The target is a LysM domain-containing protein from Eubacteriales.

Target sequence: MGIKKAKLVIEDVPEPLEVMFNPESYNLSFSAAYSEKKVVGLDGPVSQYIAGDSQTLDMTLYFDTYKPPTLASPQEGGTDVTKLTRKLAALVFIKGSLHRPPKVTFEWGGLNFSGVVTNVKQTCTMFLADGMPVRAKVDMTFKSVLDVKTSKLISPFESPDRTKVRIIREGESLWNYAWEEYGDPEQWRAIASANGIMNPLDIEPGQKITLPAL

Starting binder: SVEETIRELEQMSLQELLAASFELDEDMSEVSRELKRVGMENPALRERMRELLRIYPSLVAIYRRKKKQQ

The predicted pose of the binder on its target:
């Protein structure tokens, strides 16, 4: 039961990227999106809640590859810390095979945040005598997939493997679908919301339901 | 037991069934929280989740049947 390290699970990368040190803090920001719509028969536009959360996760990650002198190895040394930090910086760029930045999930304790990395700032803070950086901090910003929906990408995010349609069968429930699809039965609320279901018990066999991307 | 719970659900009104669904949801949320805390592979917690998930299909079916009788 030791301290669990945070990790980044990167789309199409089989090995998670473990942080070197857990962040000291992170900042979660929440916002809602609204639009103005011209509605036939009204004297002006109305504001419409677009639905879905726009969430941002900000954090600072530290990297230290310095090797101080010891009796067995009396000369200080280390490795180029930017070899580690480059892996983070690459996450902001479009990956050719995906035609977008990769999806990244930050997992730590109870936090499981999925989105794209929109900003990375590297600051190198310690150097060996030859100028090789051995300590850096990386300020990172992640944005949820819902924010991408409001800005430009609903259709690419709605591409084949992210939103699924099911036909309800006898003896099934939203809780079971949420468990099967997301590994989290509490997400029945997201299914209900995406389908305009006000009473989760009031579903019928043969009804089509959308299982939204989370 | 799951079978005893289902028998109790058969005796409930539509309003009581809805309330029961939210009570089960709270139980499920507690199990989900523990799975996230100790690890998603914990076999006892996964079995508990499976037990709760066996109840929901019956709850939905009972609710639907009683709603049609209304």
């Amino acid at each position: 039961m030791g301290i669990k390290k945070a990790k980044l699970v990167i789309e199409d990368v089989p090995e998670p990227l473990e942080v070197m040190f857990n962040p000291e803090s992170y900042n979660l920001s929440f916002s809602a999106a609204y639009s103005e719509k011209k509605v036939v028969g009204l004297d002006g536009p109305v504001s419409q809640y677009i639905a879905g959360d726009s969430q941002t996760l900000d954090m600072t990650l530290y990297f230290d590859t310095y090797k101080p002198p010891t009796l067995a190895s009396p000369q200080e040394g280390g490795t180029d810390v930017t070899k580690l930090t480059r892996k983070l910086a690459a996450l902001v760029f479009i990956k050719g095979s995906l035609h977008r930045p990769p999806k990244v999930t930050f997992e730590w304790g109870g936090l499981n945040f999925s989105g794209v990395v929109t900003n990375v700032k590297q600051t190198c803070t310690m150097f060996l005598a030859d100028g090789m950086p051995v300590r850096a901090k990386v300020d990172m910003t992640f944005k949820s997939v819902l924010d991408v929906k409001t800005s430009k990408l609903i259709s690419p995010f709605e591409s084949p493997d992210r939103t699924k349609v099911r036909i309800i069968r006898e003896g099934e429930s939203l809780w079971n679908y949420a468990w099967e699809e997301y590994g989290d039965p509490e997400q029945w609320r997201a299914i209900a919301s995406a389908n305009g279901i006000m009473n989760p018990l009031d579903i019928e066999p043969g009804q089509k339901i959308t299982l939204p991307a989370l | 037991s799951v079978e005893e719970t289902i028998r109790e659900l058969e005796q409930m009104s539509l309003q009581e069934l809805l309330a029961a669904s939210f009570e089960l949801d709270e139980d499920m949320s507690e199990v989900s929280r523990e799975l996230k805390r100790v690890g998603m592979e914990n076999p006892a917690l996964r079995e508990r989740m499976r037990e709760l998930l066996r109840i929901y299909p019956s709850l939905v079916a009972i609710y639907r049947r009683k709603k049609k009788q209304q």

All structures and effects on binding described here come from computation, and none has been measured.

## Step 1: Leu17→Met

The swap Leu17→Met ranks about the same as the parent, meaning the best design so far, which here is the starting binder. Position 17, on the binder's second helix, only grazes the target's Leu201 with either side chain, so there is probably little to gain or lose. The binder's Lys67 also settles against the target's Asp202, with no evident benefit. The parent stays, as it does whenever a variant fails to rank better.

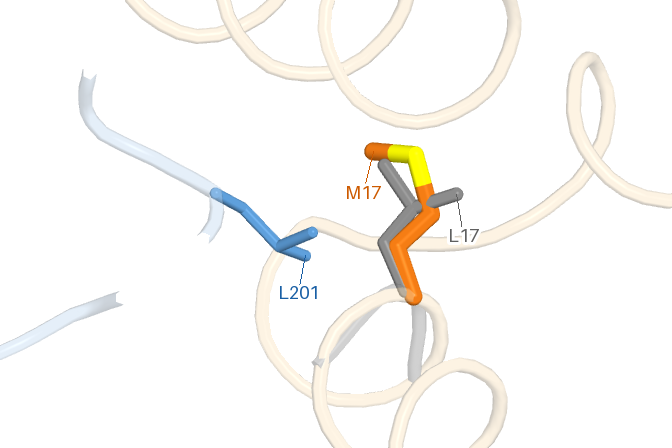
Leu17→Met beside the target's Leu201, with the old binder laid onto the new pose, the old side chain in gray, the new one in orange and the target in blue. Here and below, any dashes link polar atoms that lie close in one sampled model; the discussion ignores those that don't recur across predictions.

## Step 2: Ser29→Asp

With Ser29→Asp, the design is less likely to bind, by the model. The parent's Ser29, on helix 2, rests against the target's Glu186 and hydrogen-bonds to it. The variant cannot be placed with confidence, so its contacts are unknown, but putting one negative charge beside another plausibly causes repulsion.

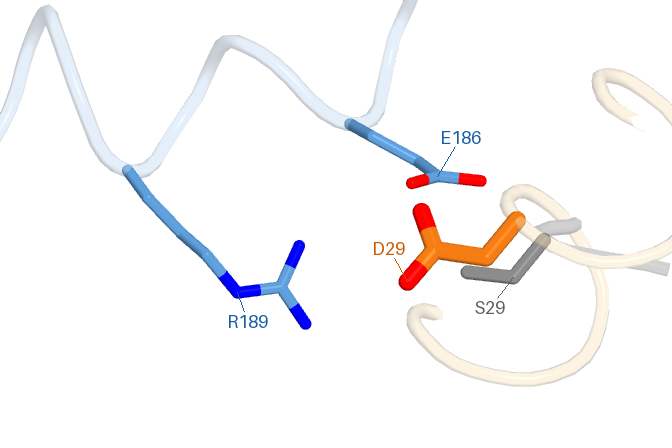
Ser29→Asp laid onto the parent's pose, near the target's Glu186 and Arg189.

## Step 3: Asp25→Tyr + Arg46→Pro

The pair Asp25→Tyr + Arg46→Pro ranks far worse. In the parent, Asp25 on helix 2 hydrogen-bonds to the target's Trp175 and Trp188 and forms a salt bridge with its Arg189. The binder's Arg46, on helix 3, only brushes the target's Trp179.

No reliable pose emerges, and either swap could be responsible. Tyrosine replaces a compact charged group with a large neutral ring, while proline tends to disrupt a helix.

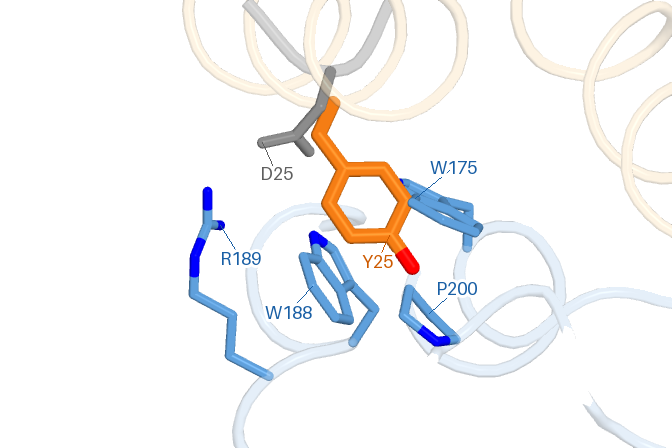
Asp25→Tyr laid onto the parent's pose, among the target's Trp175, Trp188, Arg189 and Pro200.

## Step 4: Asp25→Glu

On its own, Asp25→Glu makes binding far less likely, by the model. Glutamate keeps the negative charge and adds just one carbon, yet the binder no longer finds a dependable pose. Charge alone is apparently insufficient. Aspartate's shorter reach probably puts the carboxylate where it can meet the ring NH groups of the target's Trp175 and Trp188 while also pairing with its Arg189.

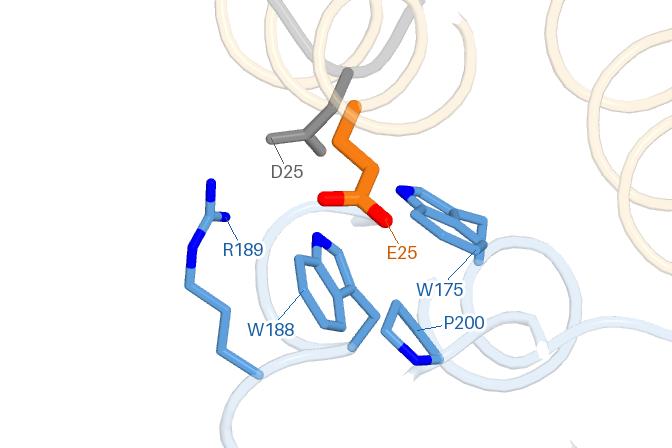
Asp25→Glu laid onto the parent's pose, with the target's Trp175, Trp188, Arg189 and Pro200.

## Step 5: Ser32→Asp + Arg46→Lys

Together, Ser32→Asp + Arg46→Lys rank worse than the parent. The binder's Ser32, on helix 2, lies just within reach of the target's Asp184 and Glu186, so an aspartate there may be repelled. Lysine at 46 keeps the positive charge at a marginal contact and looks like the milder change. However, the pose is uncertain, and the effects of the swaps cannot be separated.

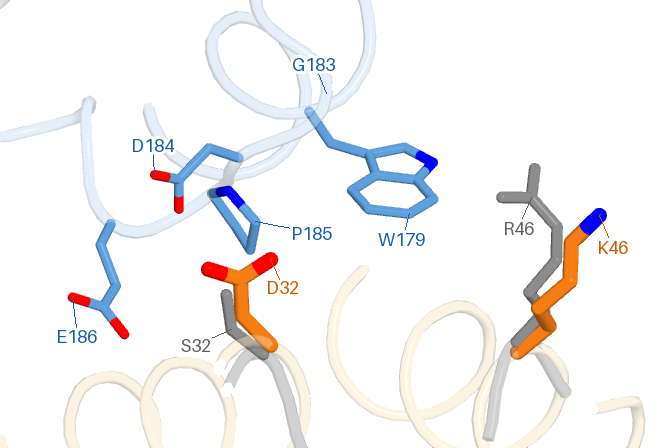
Ser32→Asp + Arg46→Lys laid onto the parent's pose, near the target's Trp179, Asp184, Pro185 and Glu186.

## Step 6: Ser21→Leu

Ser21→Leu leaves the design less likely to bind, by the model. The parent's serine, on helix 2, sits against the target's Leu201, a seemingly good neighbor for another leucine. Without a trustworthy pose, the contacts cannot explain the drop. One possibility is that leucine's forked end fits the available space poorly.

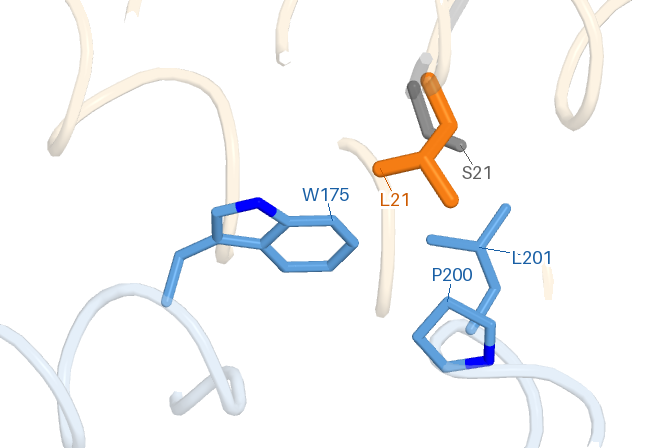
Ser21→Leu laid onto the parent's pose, beside the target's Trp175, Pro200 and Leu201.

## Step 7: Met28→Phe + Tyr56→Met

The combination Met28→Phe + Tyr56→Met ranks better and becomes the new parent. On helix 2, Phe28 lies against the target's Trp175 and Pro185, as methionine did. On helix 3, Met56 keeps contact with the same tryptophan but gives up tyrosine's hydrogen bond to it. The pose shifts, bringing the binder's Asp25 near the like charge of the target's Glu186.

Aromatic rings often pack well against tryptophan and proline, and a flexible methionine might make room for that arrangement. Since the swaps arrive together, neither can take the credit alone.

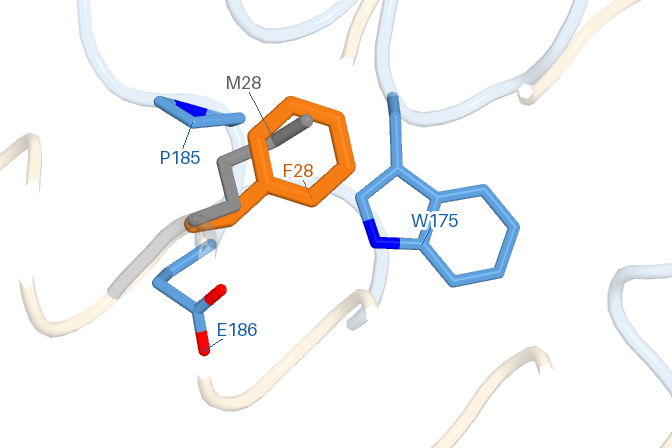
Met28→Phe near the target's Trp175, Pro185 and Glu186, with the old binder laid onto the new pose.

## Step 8: Val60→Met

Val60→Met leaves the ranking essentially unchanged. From helix 3, either side chain touches the target's Ser173, Leu201 and Ile203, so the extra length finds no new partner. The pose moves, and the binder loses Ser29's hydrogen bond to the target's Glu186, along with some packing by its own Pro57 and Tyr63. Methionine seems tolerated, but the parent keeps valine.

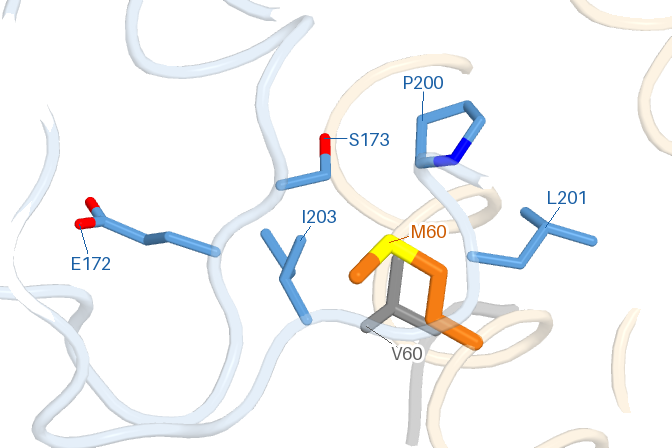
Val60→Met among target residues including Ser173, Leu201 and Ile203.

## Step 9: Leu17→Ile + Glu23→Ala

With Leu17→Ile + Glu23→Ala, binding is about as likely as before, by the model. Isoleucine skims the target's Leu201 as leucine does, and position 23, also on helix 2, has no lasting target contact in either form. The pose shifts and the binder's Tyr63 slips off the target's Asp202. Both swaps probably lie too far from the main interface to matter, and neither is kept.

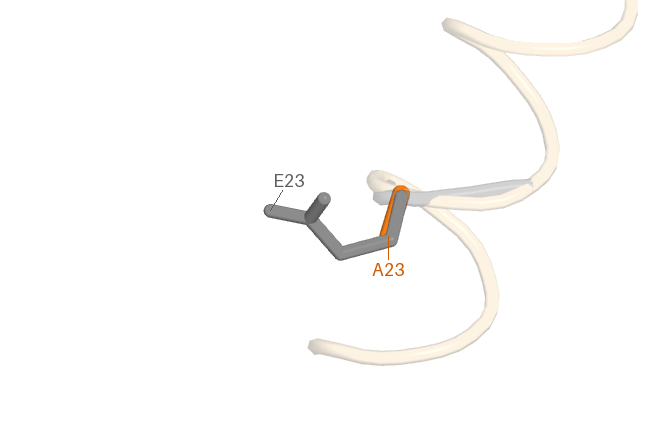
Glu23→Ala, with the old binder laid onto the new pose and no target residue close enough to draw.

## Step 10: Ser21→Met

Ser21→Met ranks better and is carried forward. Serine reaches only the target's Leu201, whereas methionine, in a shifted pose, also meets its Trp175 and Pro200.

Hydrophobicity alone is an unlikely explanation, because leucine here ranks worse in step 6, albeit on an earlier parent. Methionine is longer and unbranched, which may let it thread toward the tryptophan through a space that leucine fits badly.

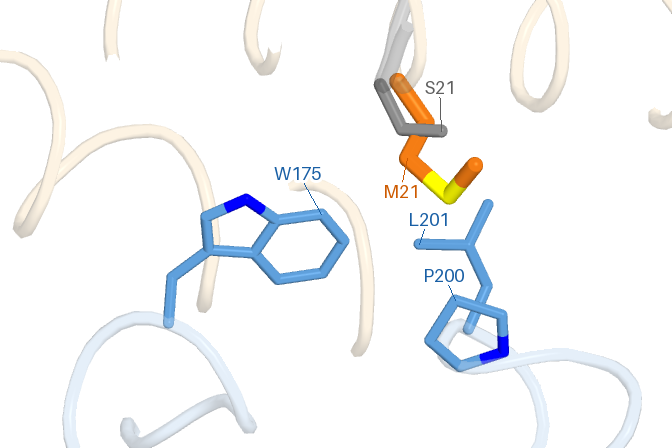
Ser21→Met with the target's Trp175, Pro200 and Leu201.

## Step 11: Phe28→Ile

By the model, Phe28→Ile makes the design less likely to bind. Isoleucine still touches the target's Trp175 and Pro185, but the pose changes, and the binder's Tyr63 and Lys67 stop packing against the target's Asp202. Having the same neighbors need not mean fitting them equally well, and a short, branched side chain probably covers these rings less fully than a flat aromatic one. Phe28 stays.

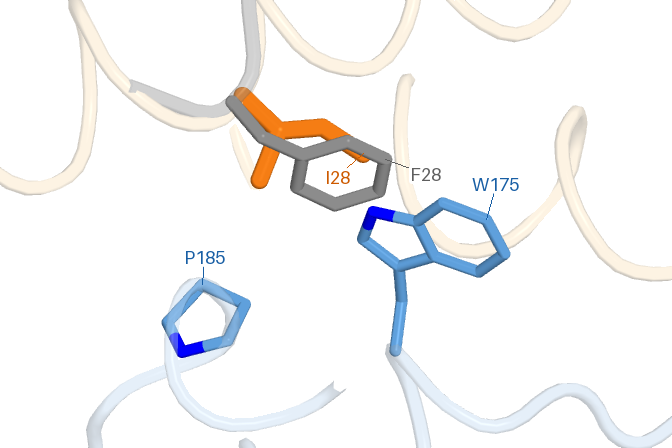
Phe28→Ile beside the target's Trp175 and Pro185, with the old binder laid onto the new pose.

## Step 12: Ser29→Asn

Ser29→Asn ranks about level with the parent and is not kept. Asparagine stays against the target's Glu186 but loses serine's hydrogen bond. That bond therefore looks dispensable, which suggests that aspartate's problem in step 2 is its charge. The binder's Tyr63 and Lys67 again lose their packing with the target's Asp202, so that loss alone is a weak explanation for step 11.

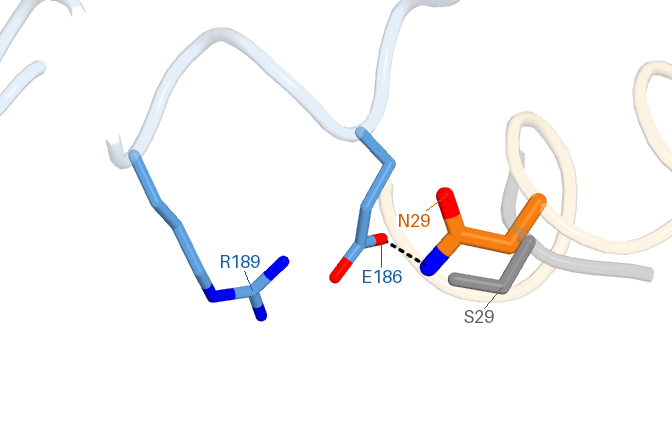
Ser29→Asn near the target's Glu186 and Arg189.

## Step 13: Pro57→Gly

With Pro57→Gly, the design is far more likely to bind, by the model, and it takes over as the parent. Proline, in helix 3, presses against the target's Gly171, Glu172 and Asn176, while glycine only grazes Gly171 and Glu172. The backbone hydrogen bond between the binder's Leu53 and the target's Asn176 disappears too, as does packing against the target's Asp202.

These losses do not explain the gain, and the cause may lie within the binder. Proline lacks the backbone NH that a helix uses for hydrogen bonding, so removing it could relieve strain, even though glycine is itself a poor helix former. A smaller residue might also ease crowding against the target's loop.

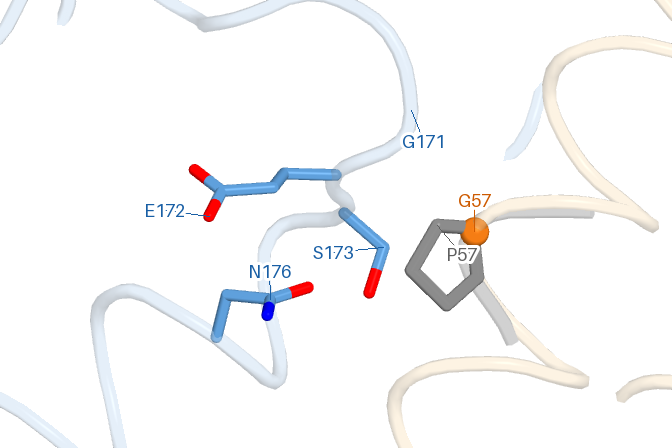
Pro57→Gly beside the target's Gly171, Glu172, Ser173 and Asn176.

## Step 14: Lys36→Val + Met49→Arg

Lys36→Val + Met49→Arg ranks far worse than the new parent. On helix 2, Lys36 forms a salt bridge with the target's Asp184, while valine makes no steady contact. On helix 3, Arg49 keeps methionine's contacts with the target's Trp179 and Pro185 but brings a charge to that largely nonpolar patch. The pose also shifts, and the binder's Ser29 and Ser32 lose packing. The missing salt bridge, the new charge or both could account for the fall.

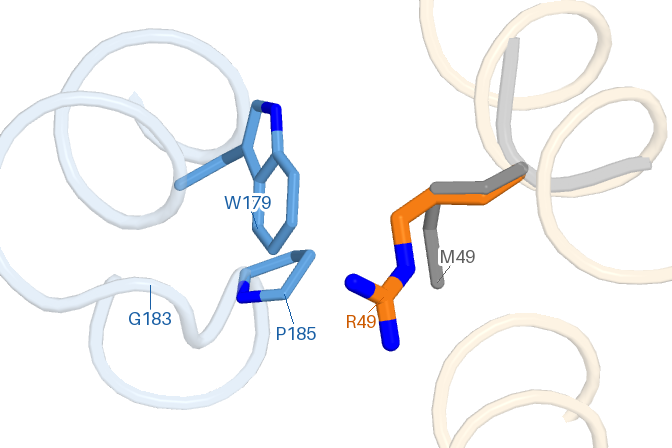
Met49→Arg near the target's Trp179, Gly183 and Pro185, with the old binder laid onto the new pose.

## Step 15: Phe28→Ile

Tried on the parent that now carries Gly57, Phe28→Ile again ranks worse. Contact with the target's Trp175 and Pro185 persists. The binder even gains a salt bridge from Lys68 to the target's Glu204, and its Asp25 no longer sits close to the target's Glu186. Those apparent benefits do not rescue it, which strengthens the case that phenylalanine's shape suits position 28.

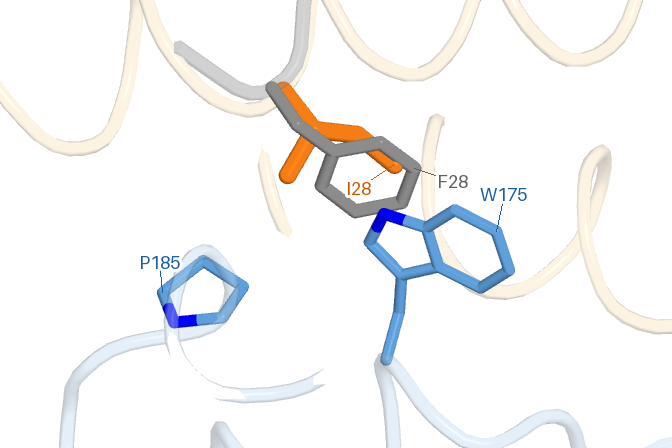
Phe28→Ile with the target's Trp175 and Pro185, the old binder laid onto the new pose.

## Step 16: Leu53→Val

After Leu53→Val, binding is less likely, by the model. Leucine extends from helix 3 to the target's Trp175, Asn176 and Trp179, but the shorter valine reaches only Asn176. Losing the tryptophans is the likeliest cost, and valine's weaker preference for helices may add to it. The binder's Asp25 again moves clear of the target's Glu186 without making up the difference.

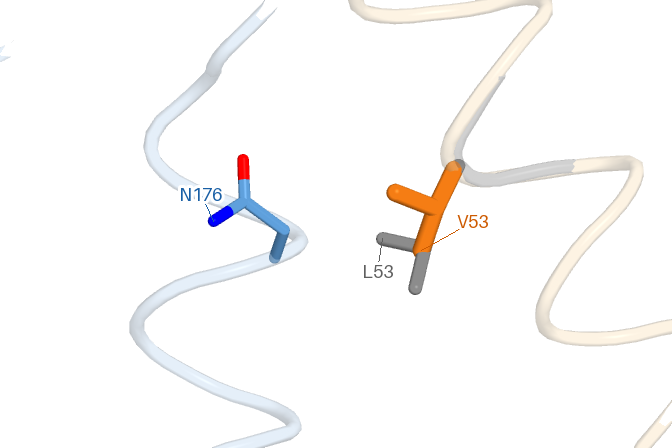
Leu53→Val beside the target's Asn176, with the old binder laid onto the new pose.

## Step 17: Leu17→Pro + Leu35→Val

The double swap Leu17→Pro + Leu35→Val ranks worse, so the parent stands. On helix 2, Leu35 rests on the target's Trp179, a contact that valine fails to hold. Pro17 still brushes the target's Leu201, but the binder's Leu18 and Leu59 come away from it, and its Ser29 stops packing against the target's Glu186. New contacts from the binder's Met56 and Tyr63 do not compensate.

Position 17 tolerates methionine and isoleucine, so any harm from proline probably comes through the helix backbone. Its share cannot be separated from that of Val35.

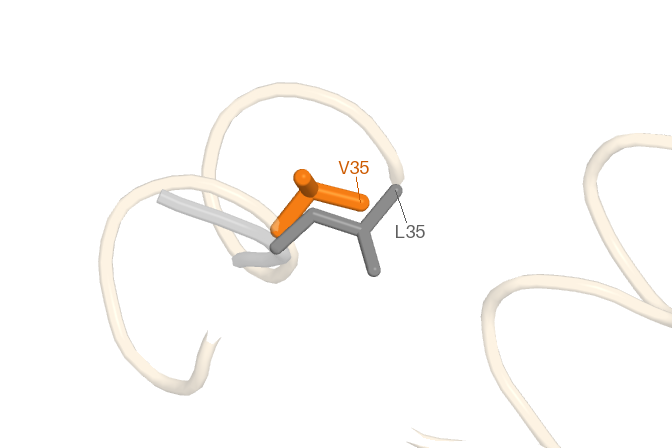
Leu35→Val, with the old binder laid onto the new pose and no target residue near enough to draw.

## What the predictions favor

The best design is the one from step 13, carrying Ser21→Met + Met28→Phe + Tyr56→Met + Pro57→Gly. It ranks far better than the start, and its interface is predicted with confidence.

Final binder: SVEETIRELEQMSLQELLAAMFELDEDFSEVSRELKRVGMENPALRERMRELLRIMGSLVAIYRRKKKQQ

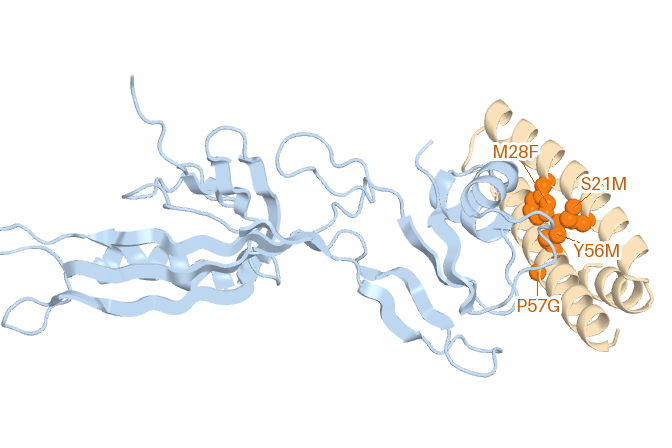
The whole final complex, with the target in pale blue, the binder in pale orange and the side chains that differ from the start as orange spheres.

The predictions favor a binder whose second and third helices cover the target's tryptophans with well-fitted nonpolar side chains. The binder's Met21, Phe28, Leu53 and Met56 gather around the target's Trp175, while its Leu35, Met49 and Leu53, with Met40 from a loop, cover the target's Trp179. Nearby, the binder's Leu18, Met21, Leu59, Val60 and Tyr63 surround the target's Leu201. Shape appears to matter, with a long, flexible chain preferred at 21, an aromatic ring at 28 and leucine's reach at 53.

Among polar contacts, the clearest preference is for aspartate at binder position 25, facing the target's Trp175, Trp188 and Arg189. Neutral polar residues at 29 and 32 appear to suit the target's acidic Asp184 and Glu186. The binder's Lys36, Arg64 and Lys67 pair with the target's Asp184, Glu170 and Asp202 respectively, though none of these salt bridges is tested alone.

The predictions argue against lengthening Asp25 and against leucine at 21, isoleucine at 28, a negative charge at 29 and valine at 53. Aspartate at 32, valine at 35 or 36, arginine at 49 and proline at 17 or 46 are also suspect, though each appears only in a paired swap. At position 57, within helix 3, the model strongly prefers glycine to proline, even though proline touches more of the target.